# Tuning a nanobody against a phosphopantetheine binding protein

The target was a phosphopantetheine binding protein from the Terrabacteria group.

Target sequence: MRDQTVVDVVFEEWRSALGAEHPAEDDDFFAAGGDSQLALQMVSRIERRLDIRFPLEVLFIEGTLGSVLNACEERVSA

Starting nanobody, numbered sequentially rather than by an antibody scheme: EVQLVESGGGLVQPGGSLRLSCTTSTSISVYARMGWYRQAPGKQRELVASITSSGSTKYADSMKGRFTISRDNARNTVFLEMNNLTTEDTAVYYCNAIRFLGYDSFYEYWGQGTQVTVSS

A model of the two together, with the target as the first chain:
């Protein structure tokens, strides 16, 4: 079960960064048109809204919306 | 100094195949993600394929299973196999690599690009 606050924030910021209307959890940030600058900007906003420190490596190594959600849920729960 | 050197581009007829190589001056195991991007005239640079240090691969949807990315750690090389090429694949292809320096920082490296031209 996903944390609804995390879902709302991450989906909003993902949509804002990429212009995607209906993002899916297996979408890859870079395959969907993201770049390093957009990645840094999106992560900064997510960190501020959720009051967490997000590991950038997750985005660049795994890269999917689902992986970002998972990482954020772990950090909010810690 | 990290250098990424692409090779294998050229002129090919529609339906043909090419293999691109990206050789690094350092071990490719240090890069969290390496990939291939392309840029056609008048278009934005777009991801073609990427491969992570764990071997996970991703492809842009437009490649329709025609392209395969792979790595050879012993040769410090990442490959892009391109099959069933069409004129829409004509572009400069760039190698890209990401190396993390820590929790919140990274270096990003780009090759100088190799031209692929698909024309009859």
């Amino acid at each position: 079960m996903r944390d609804q606050t995390v879902v709302d924030v991450v989906f909003e910021e993902w949509r804002s960064a990429l212009g995607a209307e209906h993002p899916a959890e297996d979408d890859d940030f870079f395959a969907a048109g993201g770049d390093s600058q957009l990645a840094l900007q999106m992560v900064s906003r997510i960190e501020r809204r959720l009051d967490i420190r997000f590991p950038l490596e997750v985005l660049f190594i795994e890269g999917t919306l689902g992986s970002v959600l998972n990482a954020c849920e772990e950090r909010v729960s810690a | 100094e990290v250098q990424l050197v692409e090779s294998g581009g050229g002129l090919v007829q529609p339906g043909g195949s090419l293999r691109l190589s990206c050789t690094t001056s350092t071990s490719i195991s240090v890069y969290a993600r390496m990939g291939w991007y392309r840029q056609a005239p008048g278009k934005q640079r777009e991801l073609v394929a990427s491969i992570t240090s764990s071997g996970s691969t991703k492809y842009a949807d437009s490649m329709k299973g025609r392209f395969t990315i792979s790595r050879d750690n012993a040769r410090n090389t990442v490959f892009l196999e391109m099959n069933n090429l069409t004129t829409e694949d004509t572009a400069v292809y760039y190698c890209n690599a990401i190396r993390f320096l820590g929790y919140d920082s990274f270096y990003e490296y780009w090759g100088q690009g190799t031209q692929v031209t698909v024309s009859s």

Every structure and effect on binding described here was computed, not measured.

## 1. Position 103

The substitution Y to E at position 103, in the binder's CDR3 loop, was expected to enhance affinity. The tyrosine had rested against target R53, F54 and P55, hydrogen bonding to R75 and the backbone of R53. Glutamate kept the P55 contact, formed a backbone hydrogen bond with target L56 and made a salt bridge with R75. Pairing opposite charges probably outweighed the loss of the ring, and this became the best design so far.

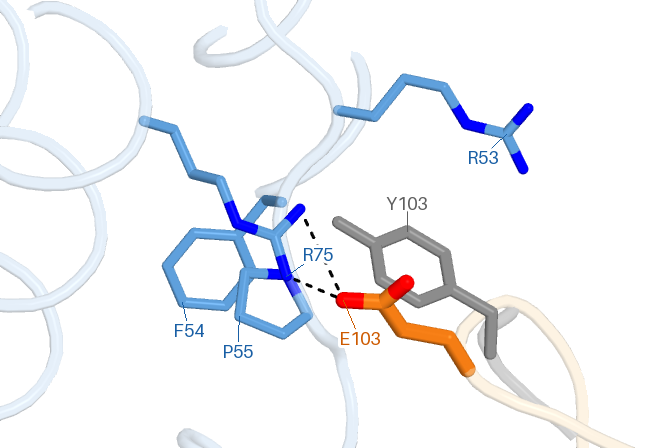
Y to E at position 103, with the old side chain in gray, the new one in orange and target R53, F54, P55 and R75 in blue. Dashes in these pictures mark polar contacts in a single prediction; the description keeps to bonds found in a majority of the models.

## 2. Position 52

Changing T to I at position 52, in CDR2, left predicted affinity about the same. Both side chains touched target I61, and the more hydrophobic isoleucine found no additional partner. The variant was not kept.

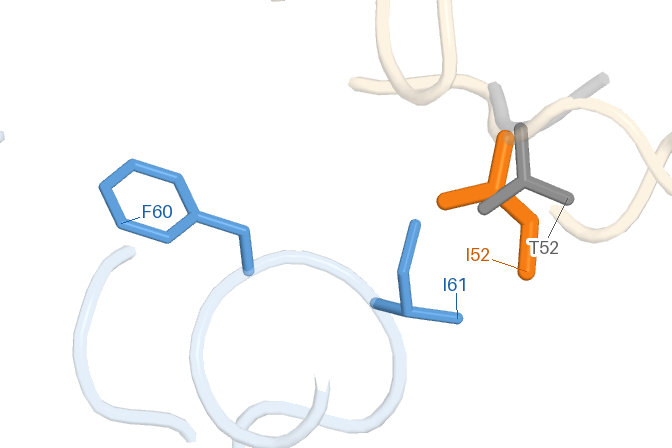
T to I at position 52, beside target F60 and I61.

## 3. Positions 33 and 106

This variant combined R to K at position 33, in CDR1, with F to M at position 106, in CDR3, and was expected to bind about as well as the best design so far. Lysine traded the arginine's contact with target F30 for a hydrogen bond to the backbone of target F60. Methionine still reached target L40 and F60 but no longer S36 or L56, and binder T52 lost target I61. Gains and losses may have balanced, and neither substitution was carried forward.

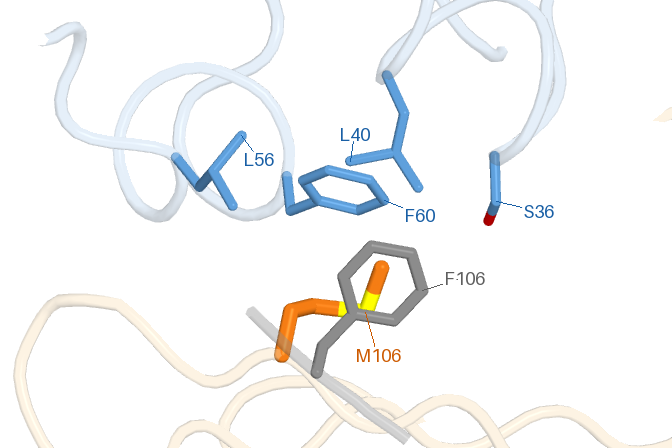
F to M at position 106, with target S36, L40, L56 and F60.

## 4. Positions 100 and 106

Together, F to Y at position 100 and F to W at position 106 were expected to reduce affinity sharply. Binder F100 had lain against target L56, E57, F60 and I61, and binder F106 against target S36, L40, L56 and F60. The variant could not be placed reliably on the target, so its contacts were unknown. The larger, more polar rings may have fitted this mostly hydrophobic surface poorly, and both were dropped.

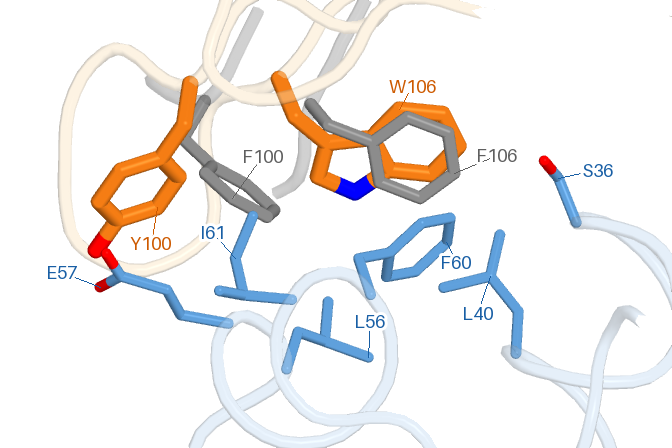
F to Y at position 100 and F to W at position 106, laid onto the earlier design's pose beside target S36, L40, L56, E57, F60 and I61.

## 5. Positions 52 and 100

Pairing T to I at position 52 with F to L at position 100 was expected to enhance affinity. Binder I52 touched target I61, as threonine had. In CDR3, leucine kept target E57 and F60 while giving up L56 and I61, so the contacts alone did not explain the gain.

Since I52 had been neutral alone, the benefit probably came from leucine or from the combination, perhaps because a smaller side chain fitted more easily. Both substitutions entered the best design so far.

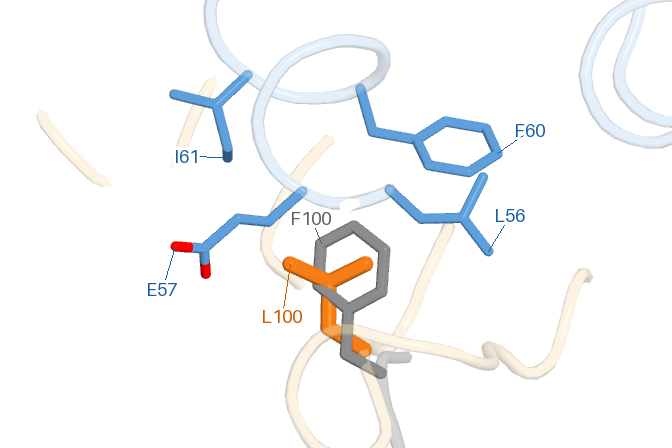
F to L at position 100, with target L56, E57, F60 and I61.

## 6. Positions 103 and 106

With E to M at position 103 and F to Y at position 106, expected affinity was reduced. Methionine touched target R53, F54 and P55, kept the backbone bond to L56 and removed a negative charge from beside target E57, but it could not form the salt bridge with R75. Tyrosine retained target S36, L40 and F60 and lost L56. Either loss could have mattered, and the pair was set aside.

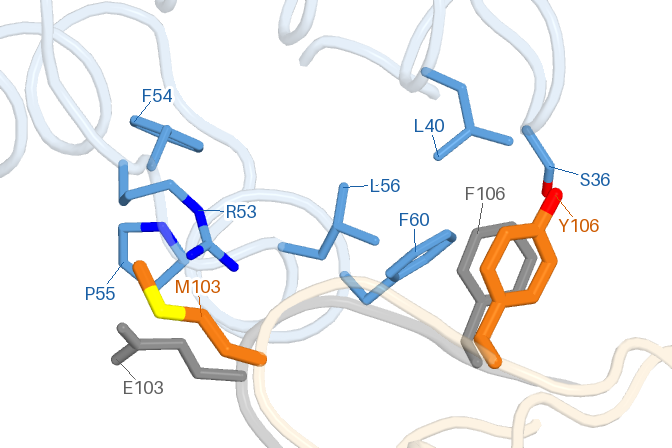
E to M at position 103 and F to Y at position 106, among target S36, L40, R53, F54, P55, L56 and F60.

## 7. Positions 33 and 100

The next variant, R to Y at position 33 plus L to M at position 100, was expected to reduce affinity greatly. In the best design so far, binder R33 touched target F30 and F60, whereas tyrosine reached only F60. Methionine kept target E57 and F60 and added L56. Losing the arginine, whose charged end can lie against aromatic rings, may have been costly, but the substitutions were not tested separately. Neither was kept.

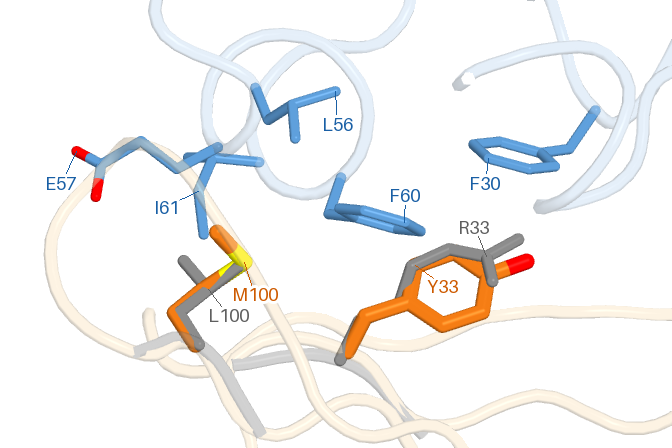
R to Y at position 33 and L to M at position 100, with target F30, L56, E57, F60 and I61.

## 8. Positions 54 and 104

Substituting S to D at position 54 and D to Y at position 104 was expected to enhance affinity. Binder position 54, in CDR2, had no lasting target contact before or after. In CDR3, D104 had only grazed target R53, F54 and L56, while tyrosine settled against R53, F54 and P55 and hydrogen bonded to R75.

A tyrosine thus returned to the patch once covered by binder Y103, now with E103 alongside. That offered a plausible explanation, although no variant isolated it. Both substitutions were carried forward in the best design so far.

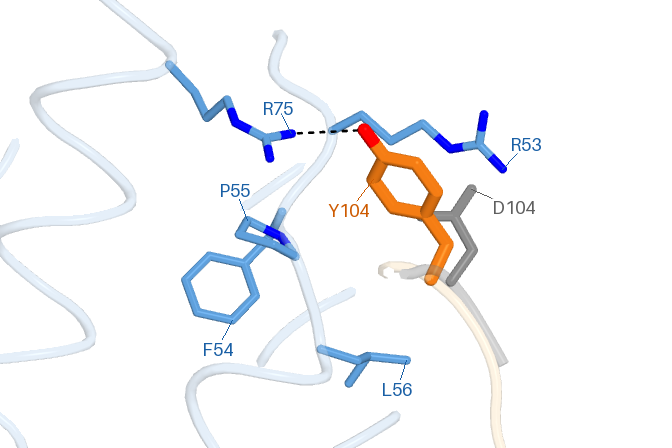
D to Y at position 104, with target R53, F54, P55, L56 and R75.

## 9. Position 32

A single CDR1 substitution, A to Y at position 32, was expected to reduce affinity substantially. Alanine had only brushed target I61, and tyrosine made fuller contact with it, which did not account for the decline. The ring may have crowded the interface or disturbed its own loop. Alanine stayed.

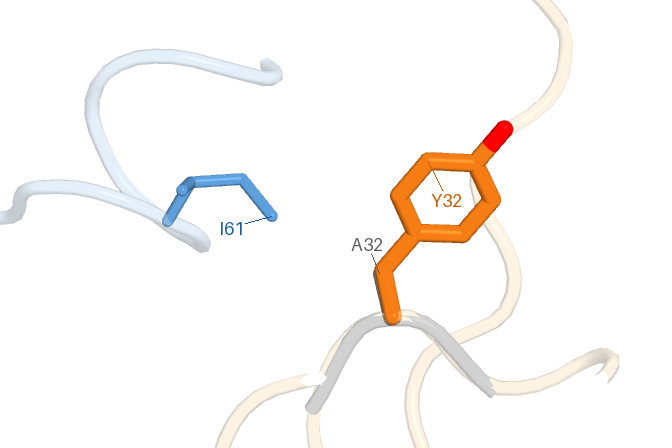
A to Y at position 32, next to target I61.

## 10. Position 98

For I to S at position 98, in CDR3, the prediction was a large reduction in affinity. Serine still touched target F60, as isoleucine had, while binder E103 lost its packing against target E57. A small polar side chain probably covered the F60 ring much less well than a branched hydrocarbon did. Isoleucine was retained.

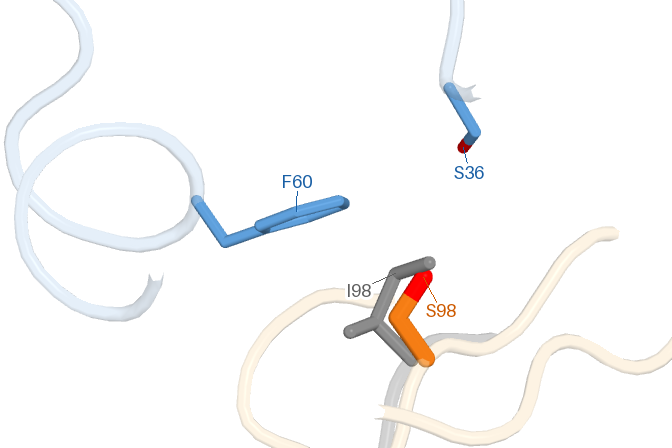
I to S at position 98, with target S36 and F60.

## 11. Positions 29 and 107

Combining S to R at position 29, in CDR1, with Y to D at position 107, in CDR3, made little difference to expected affinity. Neither position engaged the target consistently before or after, which may explain why both tolerated a new charge. The best design so far stood.

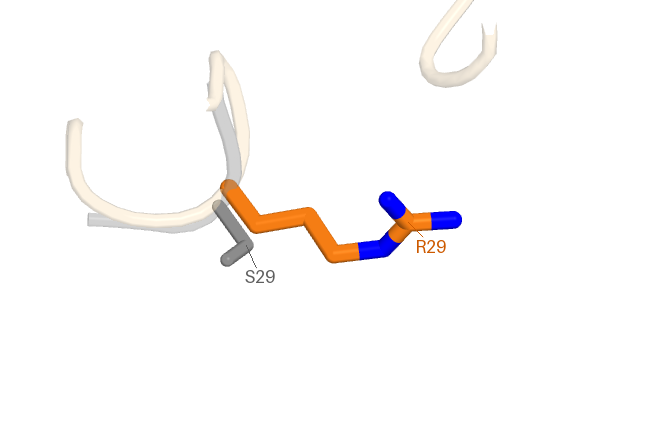
S to R at position 29, with no target residue close enough to draw.

## 12. Position 29

On its own, S to R at position 29 was expected to leave affinity essentially unchanged. Even the long arginine found no stable partner on the target, and it was not adopted. This also suggested that the previous variant had not concealed two opposing effects.

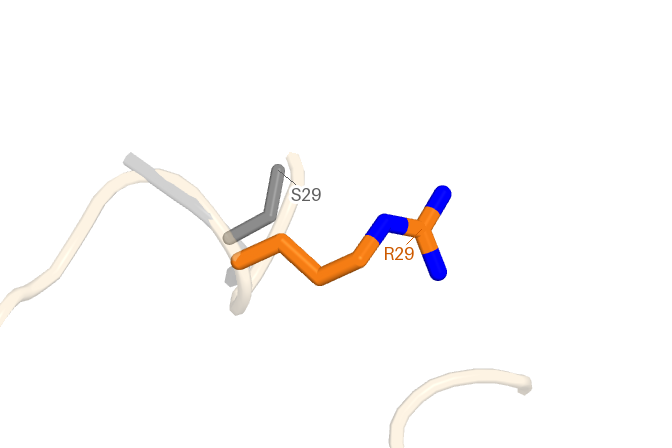
S to R at position 29, too far from the target for any of its residues to appear.

## 13. Positions 29 and 53

When S to R at position 29 was joined by S to A at position 53, in CDR2, predicted affinity held steady. Neither the serines nor their replacements made persistent target contacts, so the hydroxyl of binder S53 appeared dispensable. Neither substitution went forward.

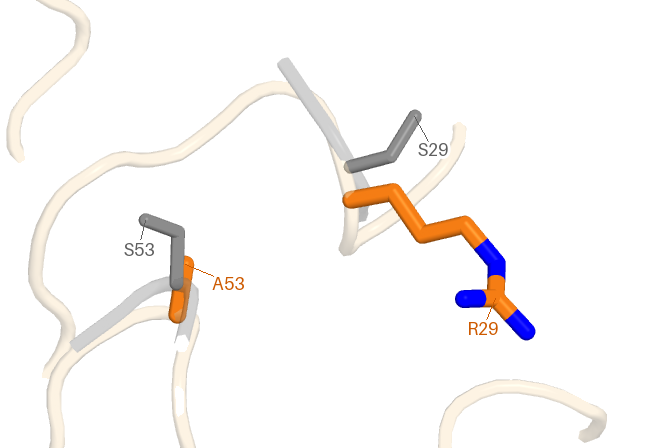
S to R at position 29 and S to A at position 53, with no target residue near enough to show.

## 14. Positions 100 and 103

The pair L to V at position 100 and E to R at position 103 was expected to reduce affinity markedly. The shorter valine kept target E57 and F60 but lost I61, which leucine reached in the best design so far. Arginine preserved the backbone bonds to target L56 and E57 and formed a salt bridge with E57, but it lost P55 and faced R75 with a like charge.

Elsewhere, binder I52 lost target I61, and the salt bridge to target D28 passed from binder K58 to R33, which also exchanged packing against target F60 for a bond to its backbone. Target R75 may have been a more valuable charge partner than E57, though valine could have shared the blame. The variant was discarded.

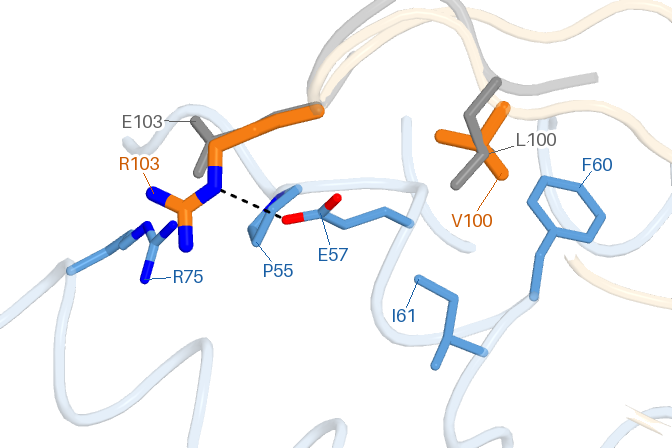
L to V at position 100 and E to R at position 103, with target P55, E57, F60, I61 and R75.

## 15. Positions 103 and 105

Two CDR3 substitutions, E to D at position 103 and S to N at position 105, were expected to reduce affinity. Aspartate kept target P55 and the backbone bond to L56, but lost the R75 salt bridge and the backbone bond to E57 while staying near that residue's negative charge. Being one carbon shorter than glutamate, it probably lacked the reach. Asparagine lost the serine's faint contact with target L56 and may also have contributed. Neither was kept.

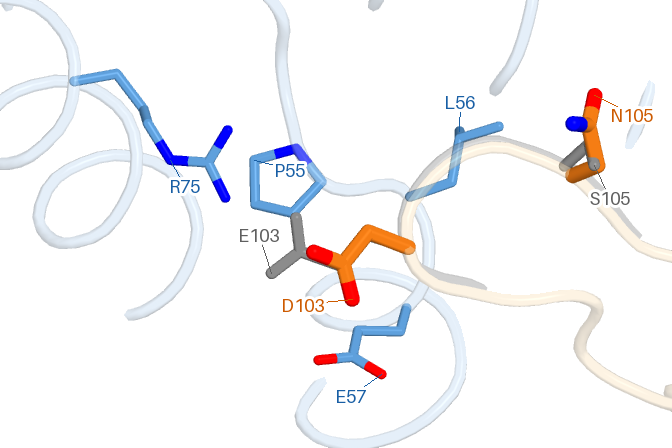
E to D at position 103 and S to N at position 105, with target P55, L56, E57 and R75.

## 16. Positions 33 and 104

After R to Y at position 33 and Y to L at position 104, expected affinity fell steeply. Binder Y33 again touched target F60 without F30. Leucine merely skimmed target R53, F54 and L56, giving up the ring's close fit and its hydrogen bond to R75. Binder L100 also lost target I61, and binder E103 its backbone bond to target E57.

Both variants containing Y33 fared badly, which cast suspicion on it, but each carried a second substitution. This pair was dropped too.

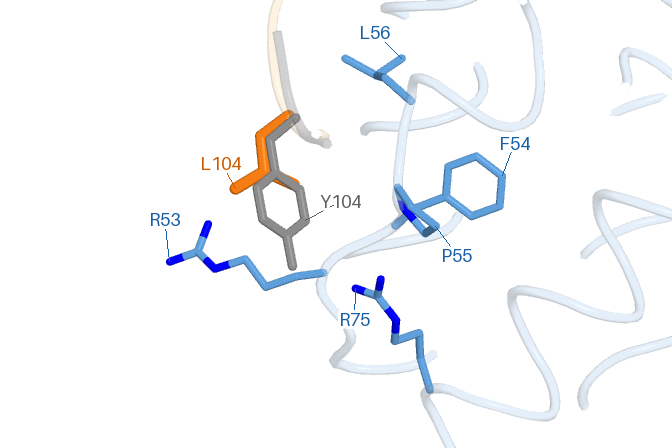
Y to L at position 104, with target R53, F54, P55, L56 and R75.

## 17. Positions 98 and 106

Introducing I to L at position 98 with F to T at position 106 was expected to reduce affinity severely. Leucine maintained the contact with target F60, while threonine kept target L56 and F60 but lost S36 and L40. Binder R33 came away from target F30 and F60, and binder L100 from F60, as binder A32 and K58 picked up contacts with target I61. The reshaped side chains may have shifted how the nanobody sat, and the variant was not retained.

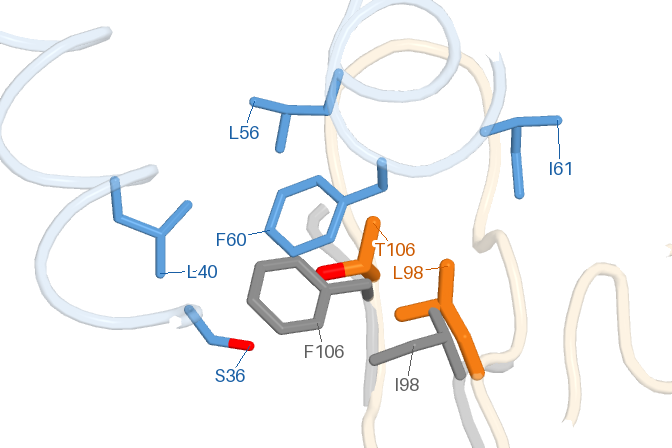
I to L at position 98 and F to T at position 106, with target S36, L40, L56, F60 and I61.

## 18. Position 106

By itself, F to S at position 106 was expected to reduce affinity greatly. Phenylalanine had nestled among target S36, L40, L56 and F60, whereas serine made only glancing contact with L40, L56 and F60. Binder R33, K58 and L100 lost packing against target F60, D28 and I61, respectively. New contacts from binder A32 to target I61 and from binder R33 to the F60 backbone evidently did not compensate. Serine probably left a hydrophobic hollow unfilled, and phenylalanine stayed.

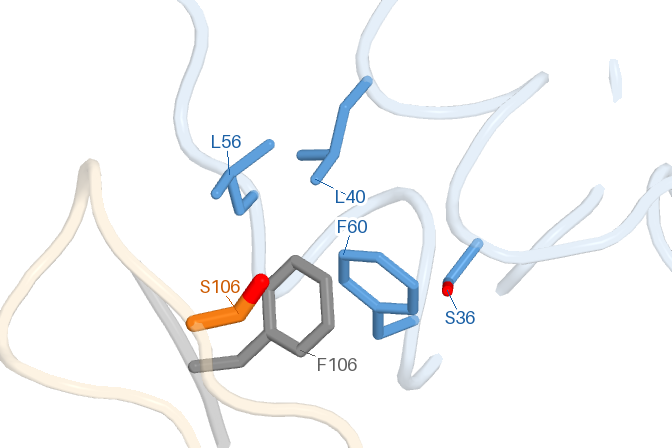
F to S at position 106, with target S36, L40, L56 and F60.

## The resulting design

The best design overall was variant 8, with a predicted affinity far above that of the starting nanobody and a confidently modelled interface. It carried T to I at position 52, S to D at position 54, F to L at position 100, Y to E at position 103 and D to Y at position 104.

Final sequence: EVQLVESGGGLVQPGGSLRLSCTTSTSISVYARMGWYRQAPGKQRELVASIISDGSTKYADSMKGRFTISRDNARNTVFLEMNNLTTEDTAVYYCNAIRLLGEYSFYEYWGQGTQVTVSS

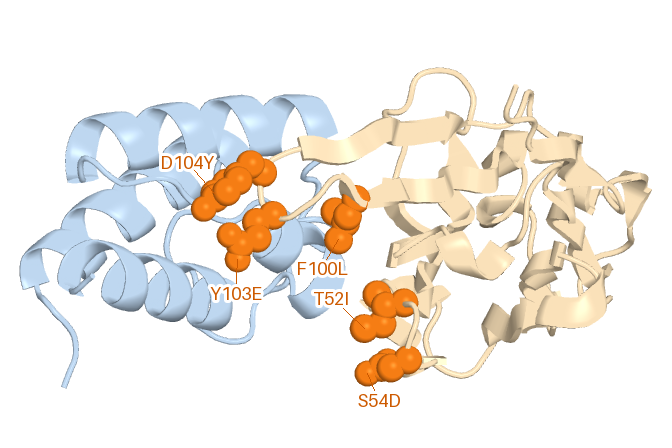
The final complex, with the target in pale blue, the binder in pale orange and the side chains that differ from the start as orange spheres.

## What this target wants from a binder

The predictions favored hydrophobic CDR3 side chains around target F60, namely binder I98, L100 and F106. Serine at either 98 or 106 was enough to cause a large predicted loss. At 106, only methionine was tolerated as a replacement, and that was alongside lysine at 33.

Near target R75, they favored glutamate at binder position 103, long enough for a salt bridge, and tyrosine at 104 to cover target R53, F54 and P55. The evidence for that tyrosine, and for binder R33 against target F30 and F60, came from paired substitutions. Binder I52 met target I61, while binder L47, K58 and E108, which were never varied, engaged target F30 and A31, D28 and E62, and S36, respectively.

Substitutions at binder positions 29, 53 and 107 made little predicted difference. The predictions argued against small polar residues at 98 or 106 and tyrosine at 32, and, less directly, against tyrosine at 33, larger rings at 100 or 106, and any side chain at 103 unable to form the salt bridge with target R75.